The target is an aldolase from Magnetospirillum, or possibly one domain of it: MDGPATRHDAKFSHDQDRAFRARIRAVRALGQWAAGRLGLAGAEAESYARSLVETDFELPGDDDVIARLMADLPAGSVGAEEIRLKLLSLIAEEEAGS

The starting nanobody, numbered sequentially along its chain: EVQLVESGGGLVQTGGSLRLSCTASGSISDFIATGWYRQVPGTQYELVAGIVSSGTIRYEDSVKGRFTISRDNAKNTLYLQMNSLKPEDTGMYYCAGYHFAEDTSSWGQGTQVTVSS

Folding the sequences together gives this model.
């Protein structure tokens, strides 16, 4: 049990915001990575990454994001496990760098 | 940076209703996603309800059918209508949003909801 200090509110807001941003930024980065594999650049890559972030917000978990990428990317070019591992590494990266 | 201010929390009996409001200092239509989060005492934070910019709405399973999220872009306000409240809904409720182009998040300070048995 934490001590009597009221830092729970401040720590809550900071930790909550950090986790919130880290997930979003990881999905954004995953979208940029996938956009590159699709040959998209500039505004088109940004639009793709934005739409992938929207997909992530629509349902909990990683499955919808992974399914979307499997459907979008050329058949056989990447596997679902590869995408899952990429997403996990990006989340870890964002949490460490935030 | 967009500021968010929650209101509408309070003390209510089991089975009662509350309506939370979240007013933004800027346009909420610029958020790619916005929603309500809560921390119930002794638990981790959880998404309660959210709206993505496409209009898709998501609810946490335990609130489906009882809570309704909505937004009024003209008033820059997000709402959470909470019906059939249970003691388990007690917690601090936060409004949050993410601005994709600026890569920034905004959080309110929270509004307390307490449901008595």
């Amino acid at each position: 049990m934490d001590g009597p200090a009221t830092r729970h509110d401040a720590k809550f807001s900071h930790d909550q915001d950090r986790a919130f941003r880290a997930r979003i930024r990881a999905v954004r980065a995953l979208g940029q990575w996938a956009a590159g594999r699709l040959g998209l650049a500039g505004a088109e890559a940004e639009s793709y990454a934005r739409s992938l972030v929207e997909t992530d917000f629509e349902l909990p978990g990683d499955d919808d994001v992974i399914a979307r990428l499997m459907a979008d990317l050329p058949a056989g070019s990447v596997g679902a496990e590869e995408i899952r591992l990429k997403l996990l590494s990006l989340i870890a990266e964002e949490e460490a760098g935030s | 940076e967009v500021q968010l201010v929650e209101s509408g929390g309070g003390l209510v009996q089991t089975g009662g209703s509350l309506r939370l409001s979240c007013t933004a200092s800027g346009s909420i239509s610029d958020f790619i996603a916005t929603g309500w989060y809560r921390q119930v005492p002794g638990t981790q934070y959880e998404l309660v309800a959210g709206i993505v910019s496409s209009g898709t709405i998501r609810y946490e399973d335990s609130v489906k059918g009882r809570f309704t999220i909505s937004r009024d872009n003209a008033k820059n306000t997000l709402y959470l209508q909470m019906n059939s409240l249970k003691p388990e809904d007690t917690g601090m409720y936060y409004c949050a949003g993410y601005h994709f182009a600026e890569d920034t998040s905004s959080w309110g300070q929270g509004t307390q909801v307490t449901v008595s048995s």

All structures and binding effects described here were computed, and none were measured.

D103->Y was expected to weaken binding severely. In the binder's CDR3, D103 had formed salt bridges with the target's R25 and R28, and the tyrosine mutant could not be placed on the target with confidence. Removing a negative charge from beside these arginines was the likely problem. The starting design remained the reference, the best design so far.

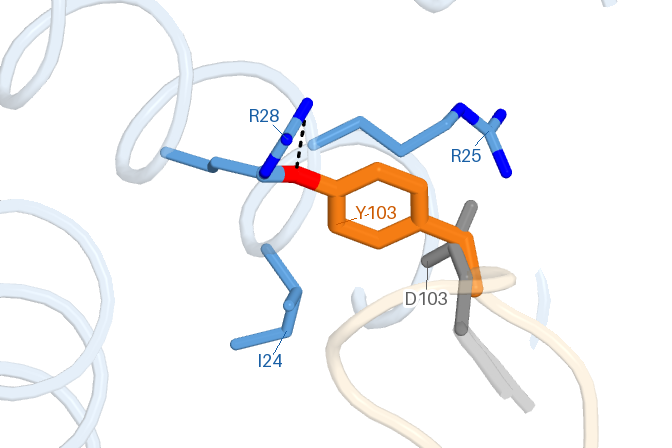
D103->Y near the target's I24, R25 and R28, with the old side chain gray, the new one orange and target residues blue. Throughout, dashed lines are the polar contacts of just the one model drawn; some don't hold up in repeat predictions, and the text doesn't count them.

With V52->F engineered into the binder, the target was predicted to find it a far looser partner. V52, in CDR2, had rested against the target's F57. Aromatic rings often pair well, but this mutant had no reliable docked structure, suggesting that the space suited only a compact side chain.

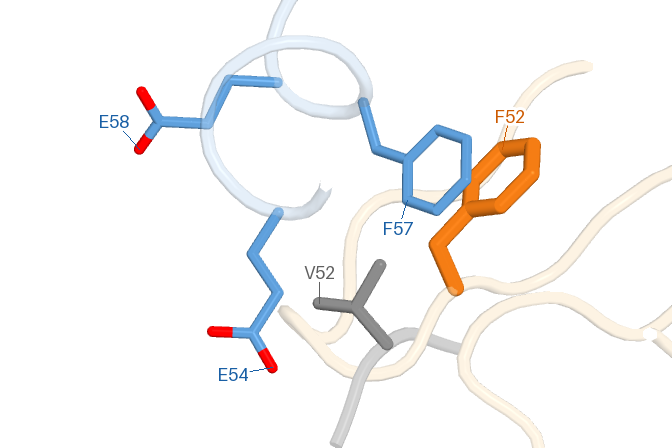
V52->F with the target's E54, F57 and E58.

The model said F100->P greatly weakened the interface. F100, in CDR3, had lain across the target's R28, E46, A49, R50 and V53, with a backbone hydrogen bond to R28. Proline has little reach and constrains the backbone, either of which could explain why the mutant's binding position became uncertain.

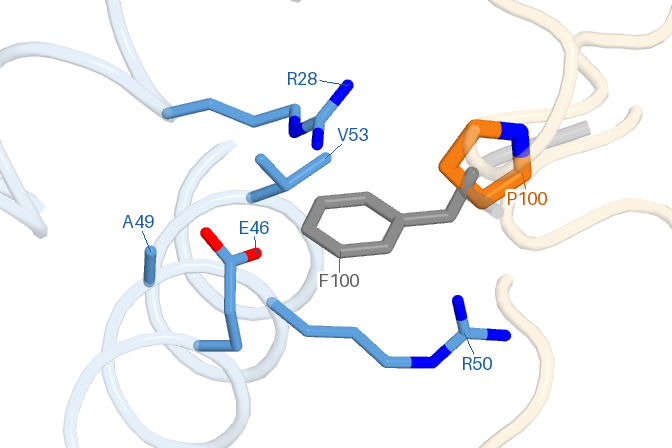
F100->P with the target's R28, E46, A49, R50 and V53.

I57->L was expected to improve binding, and it became the new reference. Neither side chain at this CDR2 position made steady contact with the target. Nearby, however, the binder's S54 gained a hydrogen bond to the target's E58, and the binder's R58 settled against that same glutamate. The benefit may have come indirectly, through the way the loop sat.

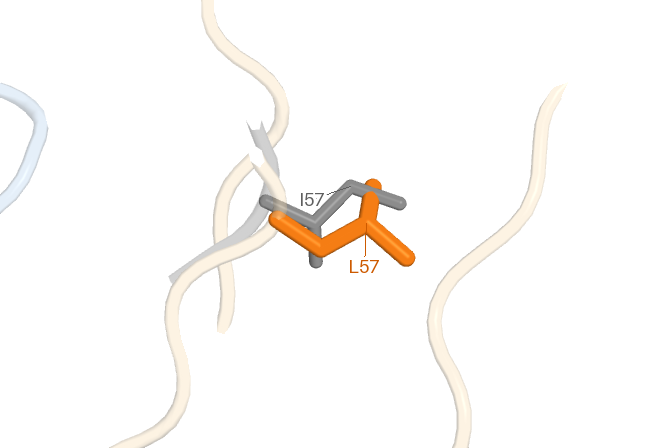
I57->L, with no target residue close enough to draw.

Built with F100->D, the binder was a much looser partner in the prediction. An aspartate might seem suited to the target's R28 and R50, but no trustworthy complex emerged. The phenylalanine had also covered the target's A49 and V53 and touched E46, so a short, charged side chain probably gave up nonpolar contact while approaching a like charge.

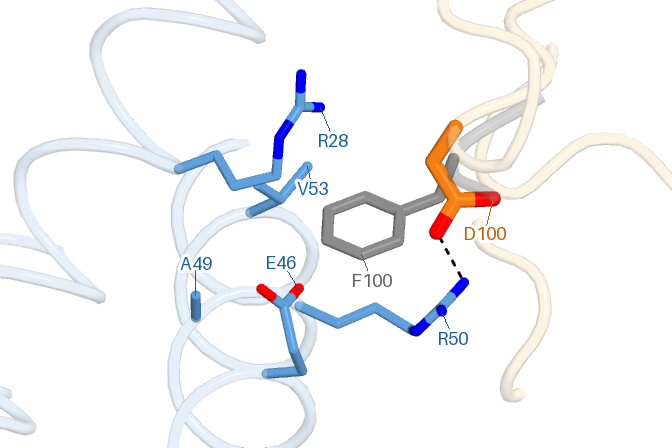
F100->D with the target's R28, E46, A49, R50 and V53.

According to the model, S105->G badly weakened the interface. This CDR3 serine had hydrogen-bonded to the target's D17 while fitting against F20 and R21. Glycine offers no hydroxyl and makes the backbone more flexible, and either change could explain why the mutant lacked a dependable placement.

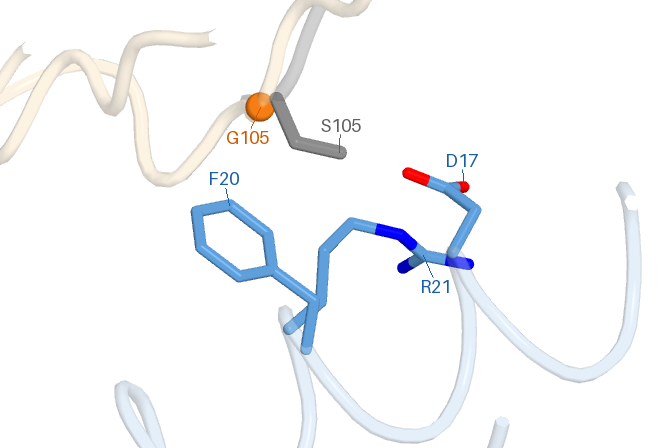
S105->G with the target's D17, F20 and R21.

A33->V was expected to strengthen binding, and it was carried forward. In CDR1, alanine had reached only the target's F57, whereas valine touched both F57 and F20. The extra methyl groups seemed to fill a nonpolar gap between the rings. The gain came even though the binder's V52 and S54 lost their contacts with the target's E58.

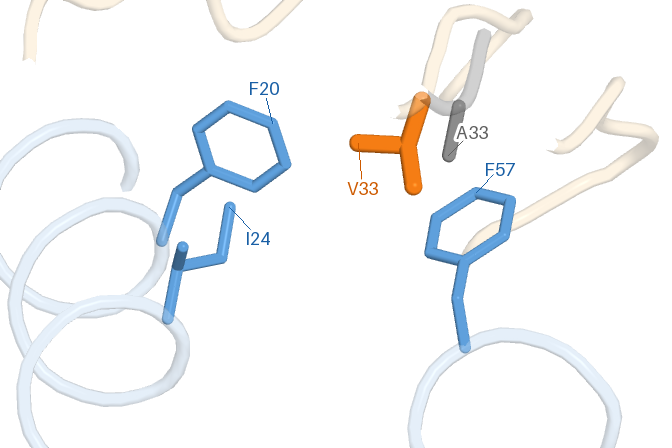
A33->V with the target's F20, I24 and F57.

With T34->A built in, the target was predicted to find an essentially unchanged partner. This CDR1 threonine had made no steady target contact, and alanine only grazed the target's F57. There was apparently little to gain or lose, and the reference kept T34.

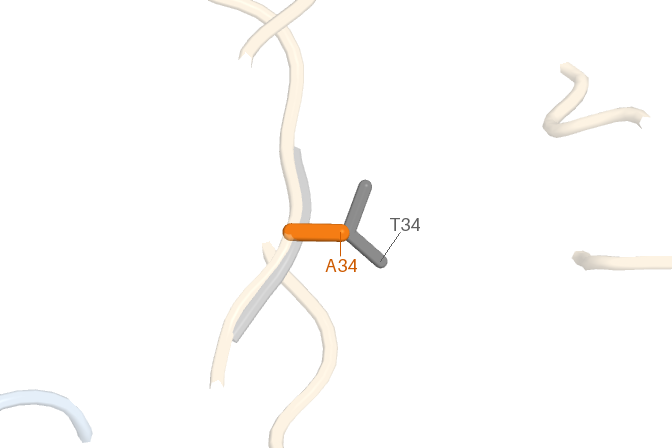
T34->A, with no target residue near enough to show.

The model said I51->L/G97->E weakened the interface. In CDR2, L51 brushed the target's F57, where isoleucine had made no steady contact. In CDR3, E97 skimmed the target's F20, as glycine had. Elsewhere, the binder's A96 gained contact with the target's F20, and F100 with A49. These contacts did not explain the decline, and neither mutation was tested alone.

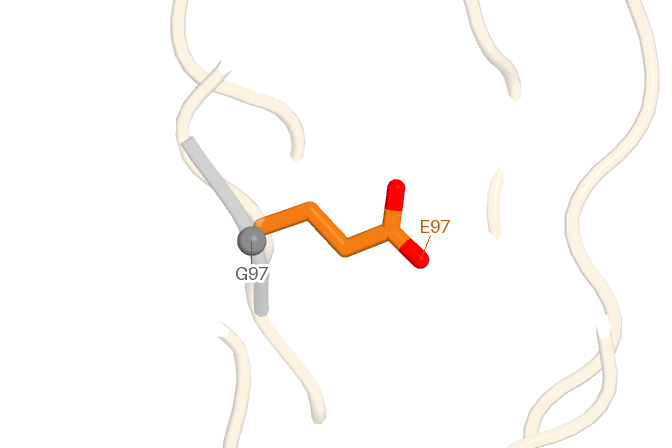
G97->E, with no target residue within drawing range.

Y98->E was expected to weaken binding drastically. In the reference, this CDR3 tyrosine lay against the target's F20, R21 and I24 and hydrogen-bonded to R25. Glutamate could in principle pair with the arginines, but the mutant's docking was unreliable. Putting a charge in place of the ring beside F20 and I24 was the probable cause.

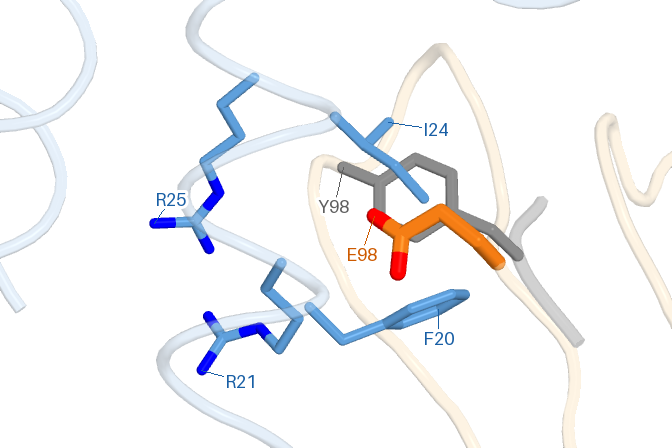
Y98->E with the target's F20, R21, I24 and R25.

Carrying V33->I/Y98->F, the binder was predicted to be about as tight a partner as before. I33 kept the target's F57 but traded F20 for I24. F98 retained the ring's contacts with the target's F20, R21 and I24 and gave up the hydrogen bond to R25. That bond looked dispensable, although the mutations could have offset each other. The reference stayed as it was.

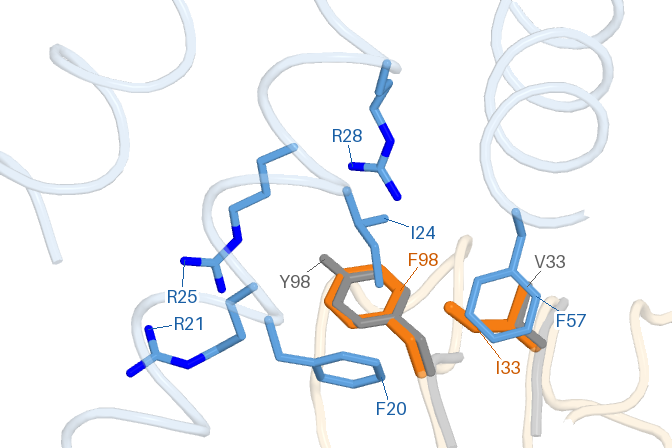
V33->I/Y98->F with the target's F20, R21, I24, R25, R28 and F57.

In the model, F100->Q/S105->K weakened the interface sharply, leaving no credible bound arrangement. Glutamine replaced the ring that had covered the target's V53 and its neighbors with a polar group. Lysine put a long, positive side chain where serine had fitted beside the target's D17, F20 and R21. Either could have been responsible.

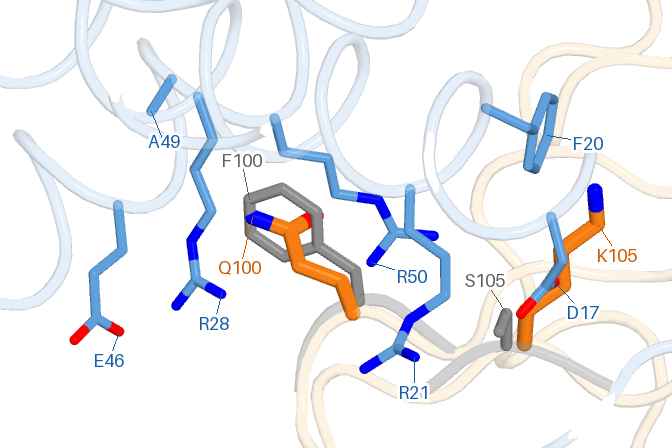
F100->Q/S105->K with the target's D17, F20, R21, R28, E46, A49 and R50.

T56->G/Y98->F was expected to improve binding, and both mutations entered the reference. T56, in CDR2, had leaned on the target's E58 and hydrogen-bonded to it, while glycine hardly reached it. F98 again kept its ring contacts without the bond to the target's R25. Meanwhile, the binder's V52 regained the target's E58, S53 gained a backbone hydrogen bond to E54, and framework Y45 met S13, although framework Q39 lost F12. Glycine may have let CDR2 settle differently, but the gain could be credited only to the pair.

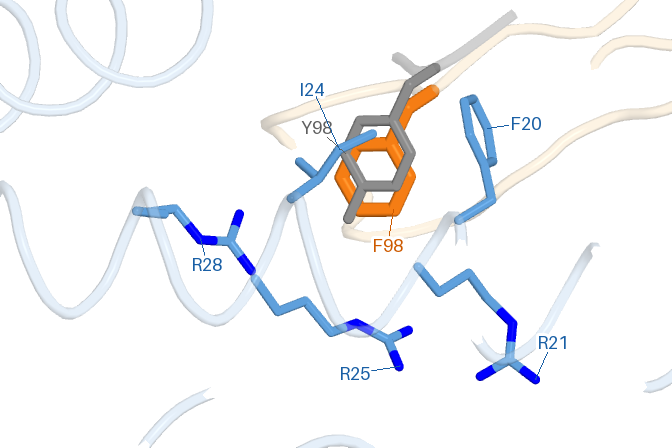
Y98->F with the target's F20, R21, I24, R25 and R28.

With I32->V/S54->G installed, the target was predicted to find much the same partner. In CDR1, the shorter V32 kept the target's R50 and V53 but lost E54. In CDR2, G54 preserved the backbone hydrogen bond to E54 while losing the side-chain one. New contacts from the binder's Q44, F100 and D103 to the target's F12, A49 and R28, respectively, may have compensated. Neither mutation was kept.

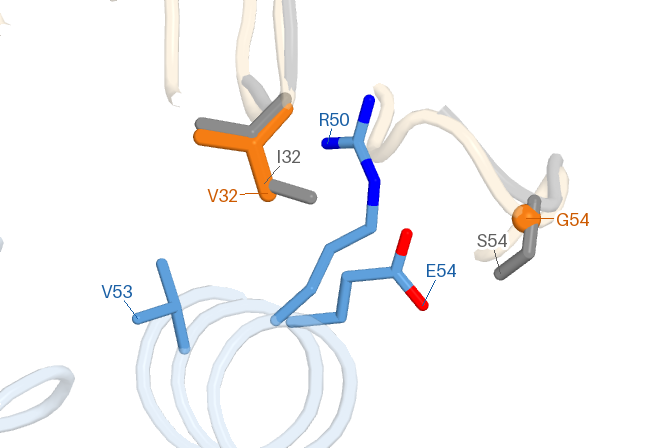
I32->V/S54->G with the target's R50, V53 and E54.

The model said I32->V/V52->T left the interface about as strong. This time V32 held all of isoleucine's contacts, and T52 matched valine's with the target's E54, F57 and E58. Among other shifts, the binder's S53 gained a hydrogen bond to the target's R50, while Y45 lost S13. Threonine is shaped much like valine, which suggested that size mattered more than polarity at position 52. The reference was unchanged.

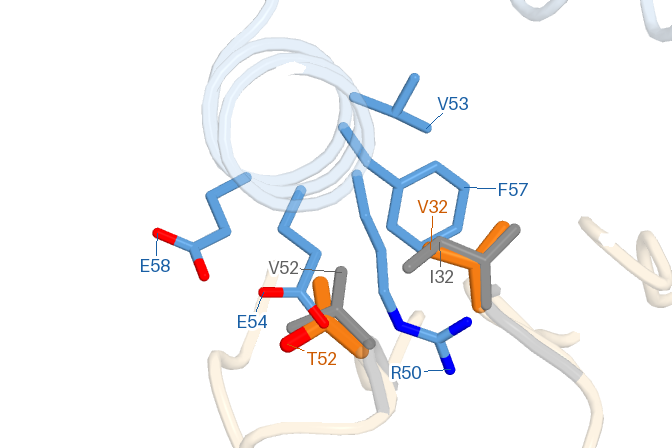
I32->V/V52->T with the target's R50, V53, E54, F57 and E58.

S53->R was expected to leave binding roughly as it was. The CDR2 serine had hydrogen-bonded to the target's E54 through both backbone and side chain. Arginine lost those bonds and brought a positive charge close to the target's R50. The contacts did not explain why this cost so little, and the reference kept serine.

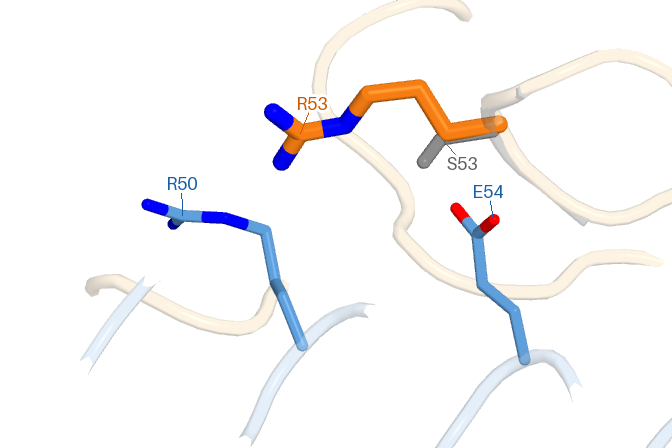
S53->R with the target's R50 and E54.

Given F100->L, the binder was predicted to be an equally tight partner, or nearly so. Leucine still touched the target's R28 and R50 but lost I24, E46, V53 and the backbone hydrogen bond to R28. The binder's S53 also lost a hydrogen bond to the target's E54, and D103 its salt bridge with R28. Set beside proline and aspartate, this suggested that a sizable hydrophobic side chain mattered more at position 100 than the ring or the backbone bond. F100 stayed.

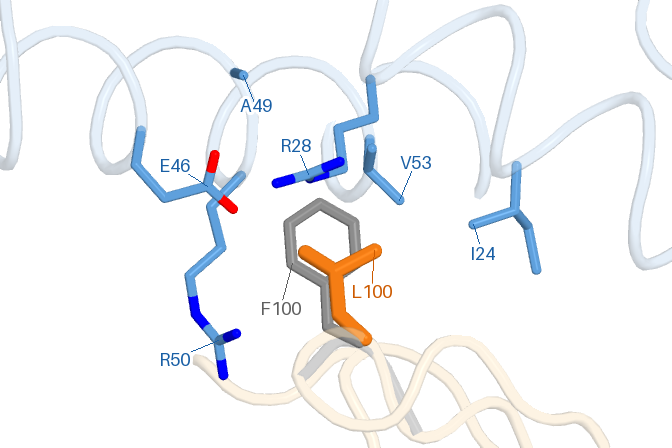
F100->L with the target's I24, R28, E46, A49, R50 and V53.

By the model's account, D103->W greatly weakened the interface. Tryptophan kept the backbone hydrogen bond to the target's R25 and spread over I24, R28, R50 and V53, but the salt bridges were gone. Although the binder's T104 gained a hydrogen bond to R25, its Y37 lost the target's F20, and S53 and F100 lost their backbone bonds to E54 and R28. As with tyrosine, aromatic bulk seemed a poor substitute for a small acidic group.

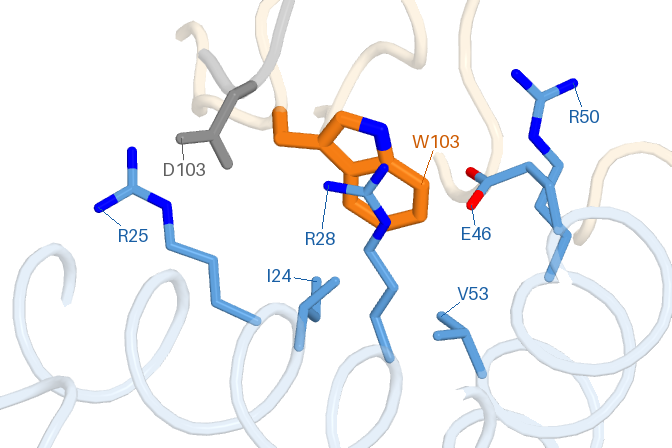
D103->W with the target's I24, R25, R28, E46, R50 and V53.

T34->S was expected to make little difference to binding, and it was not adopted. Threonine and serine both only grazed the target's F57, consistent with this CDR1 position lying on the fringe of the interface.

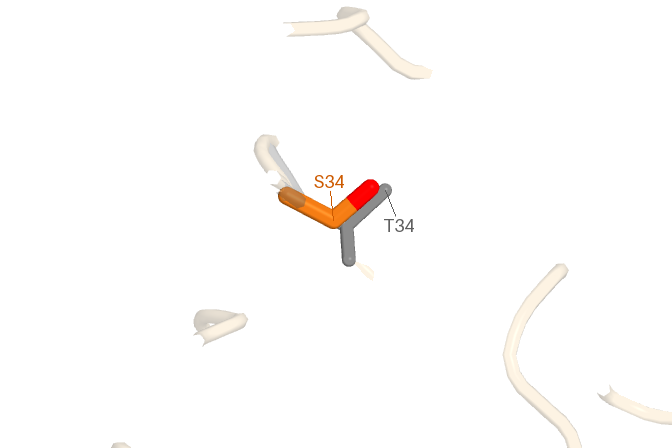
T34->S, with no target residue close enough to appear.

The best design overall carried A33->V/T56->G/I57->L/Y98->F. It had a confidently modelled interface and was predicted to bind far better than the starting nanobody.

Its sequence was: EVQLVESGGGLVQTGGSLRLSCTASGSISDFIVTGWYRQVPGTQYELVAGIVSSGGLRYEDSVKGRFTISRDNAKNTLYLQMNSLKPEDTGMYYCAGFHFAEDTSSWGQGTQVTVSS

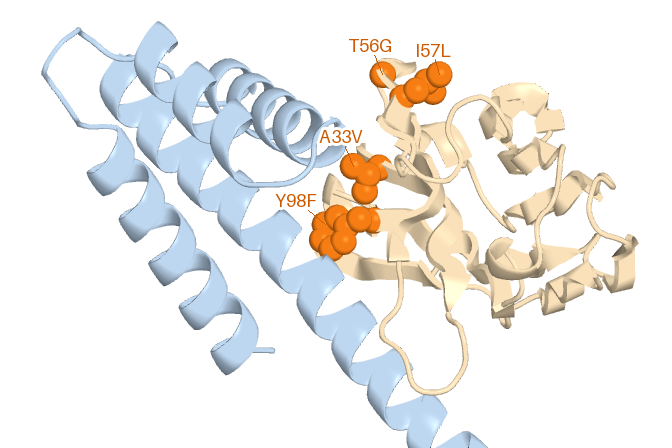
The whole final complex, with the target pale blue, the binder pale orange and side chains that differ from the start as orange spheres.

Against this largely helical site, the predictions favored nonpolar cover for the target's F20, I24, V53 and F57. The binder supplied it with valine at 33, compact valine at 52, an aromatic ring at 98 and a sizable hydrophobic residue at 100, phenylalanine or leucine. I32 helped, as did framework Y37, Y45, L47 and W107, which extended the contact to the target's F12, S13 and Q16.

The favored polar anchors were the binder's D103, facing the target's R25 and R28, and S105, bonded to the target's D17 alongside W107. CDR2 also bonded to the target's E54 and the backbone of F57, but it was more forgiving at 53 and 54. It did best with leucine at 57 and glycine at 56, the latter tested only together with F98.

The predictions argued against aromatics at binder positions 52 and 103, acidic residues at 98 and 100, proline at 100 and glycine at 105, as well as the pairs L51/E97 and Q100/K105. Nearby target arginines were not reason enough to introduce an acid where a ring already covered nonpolar surface.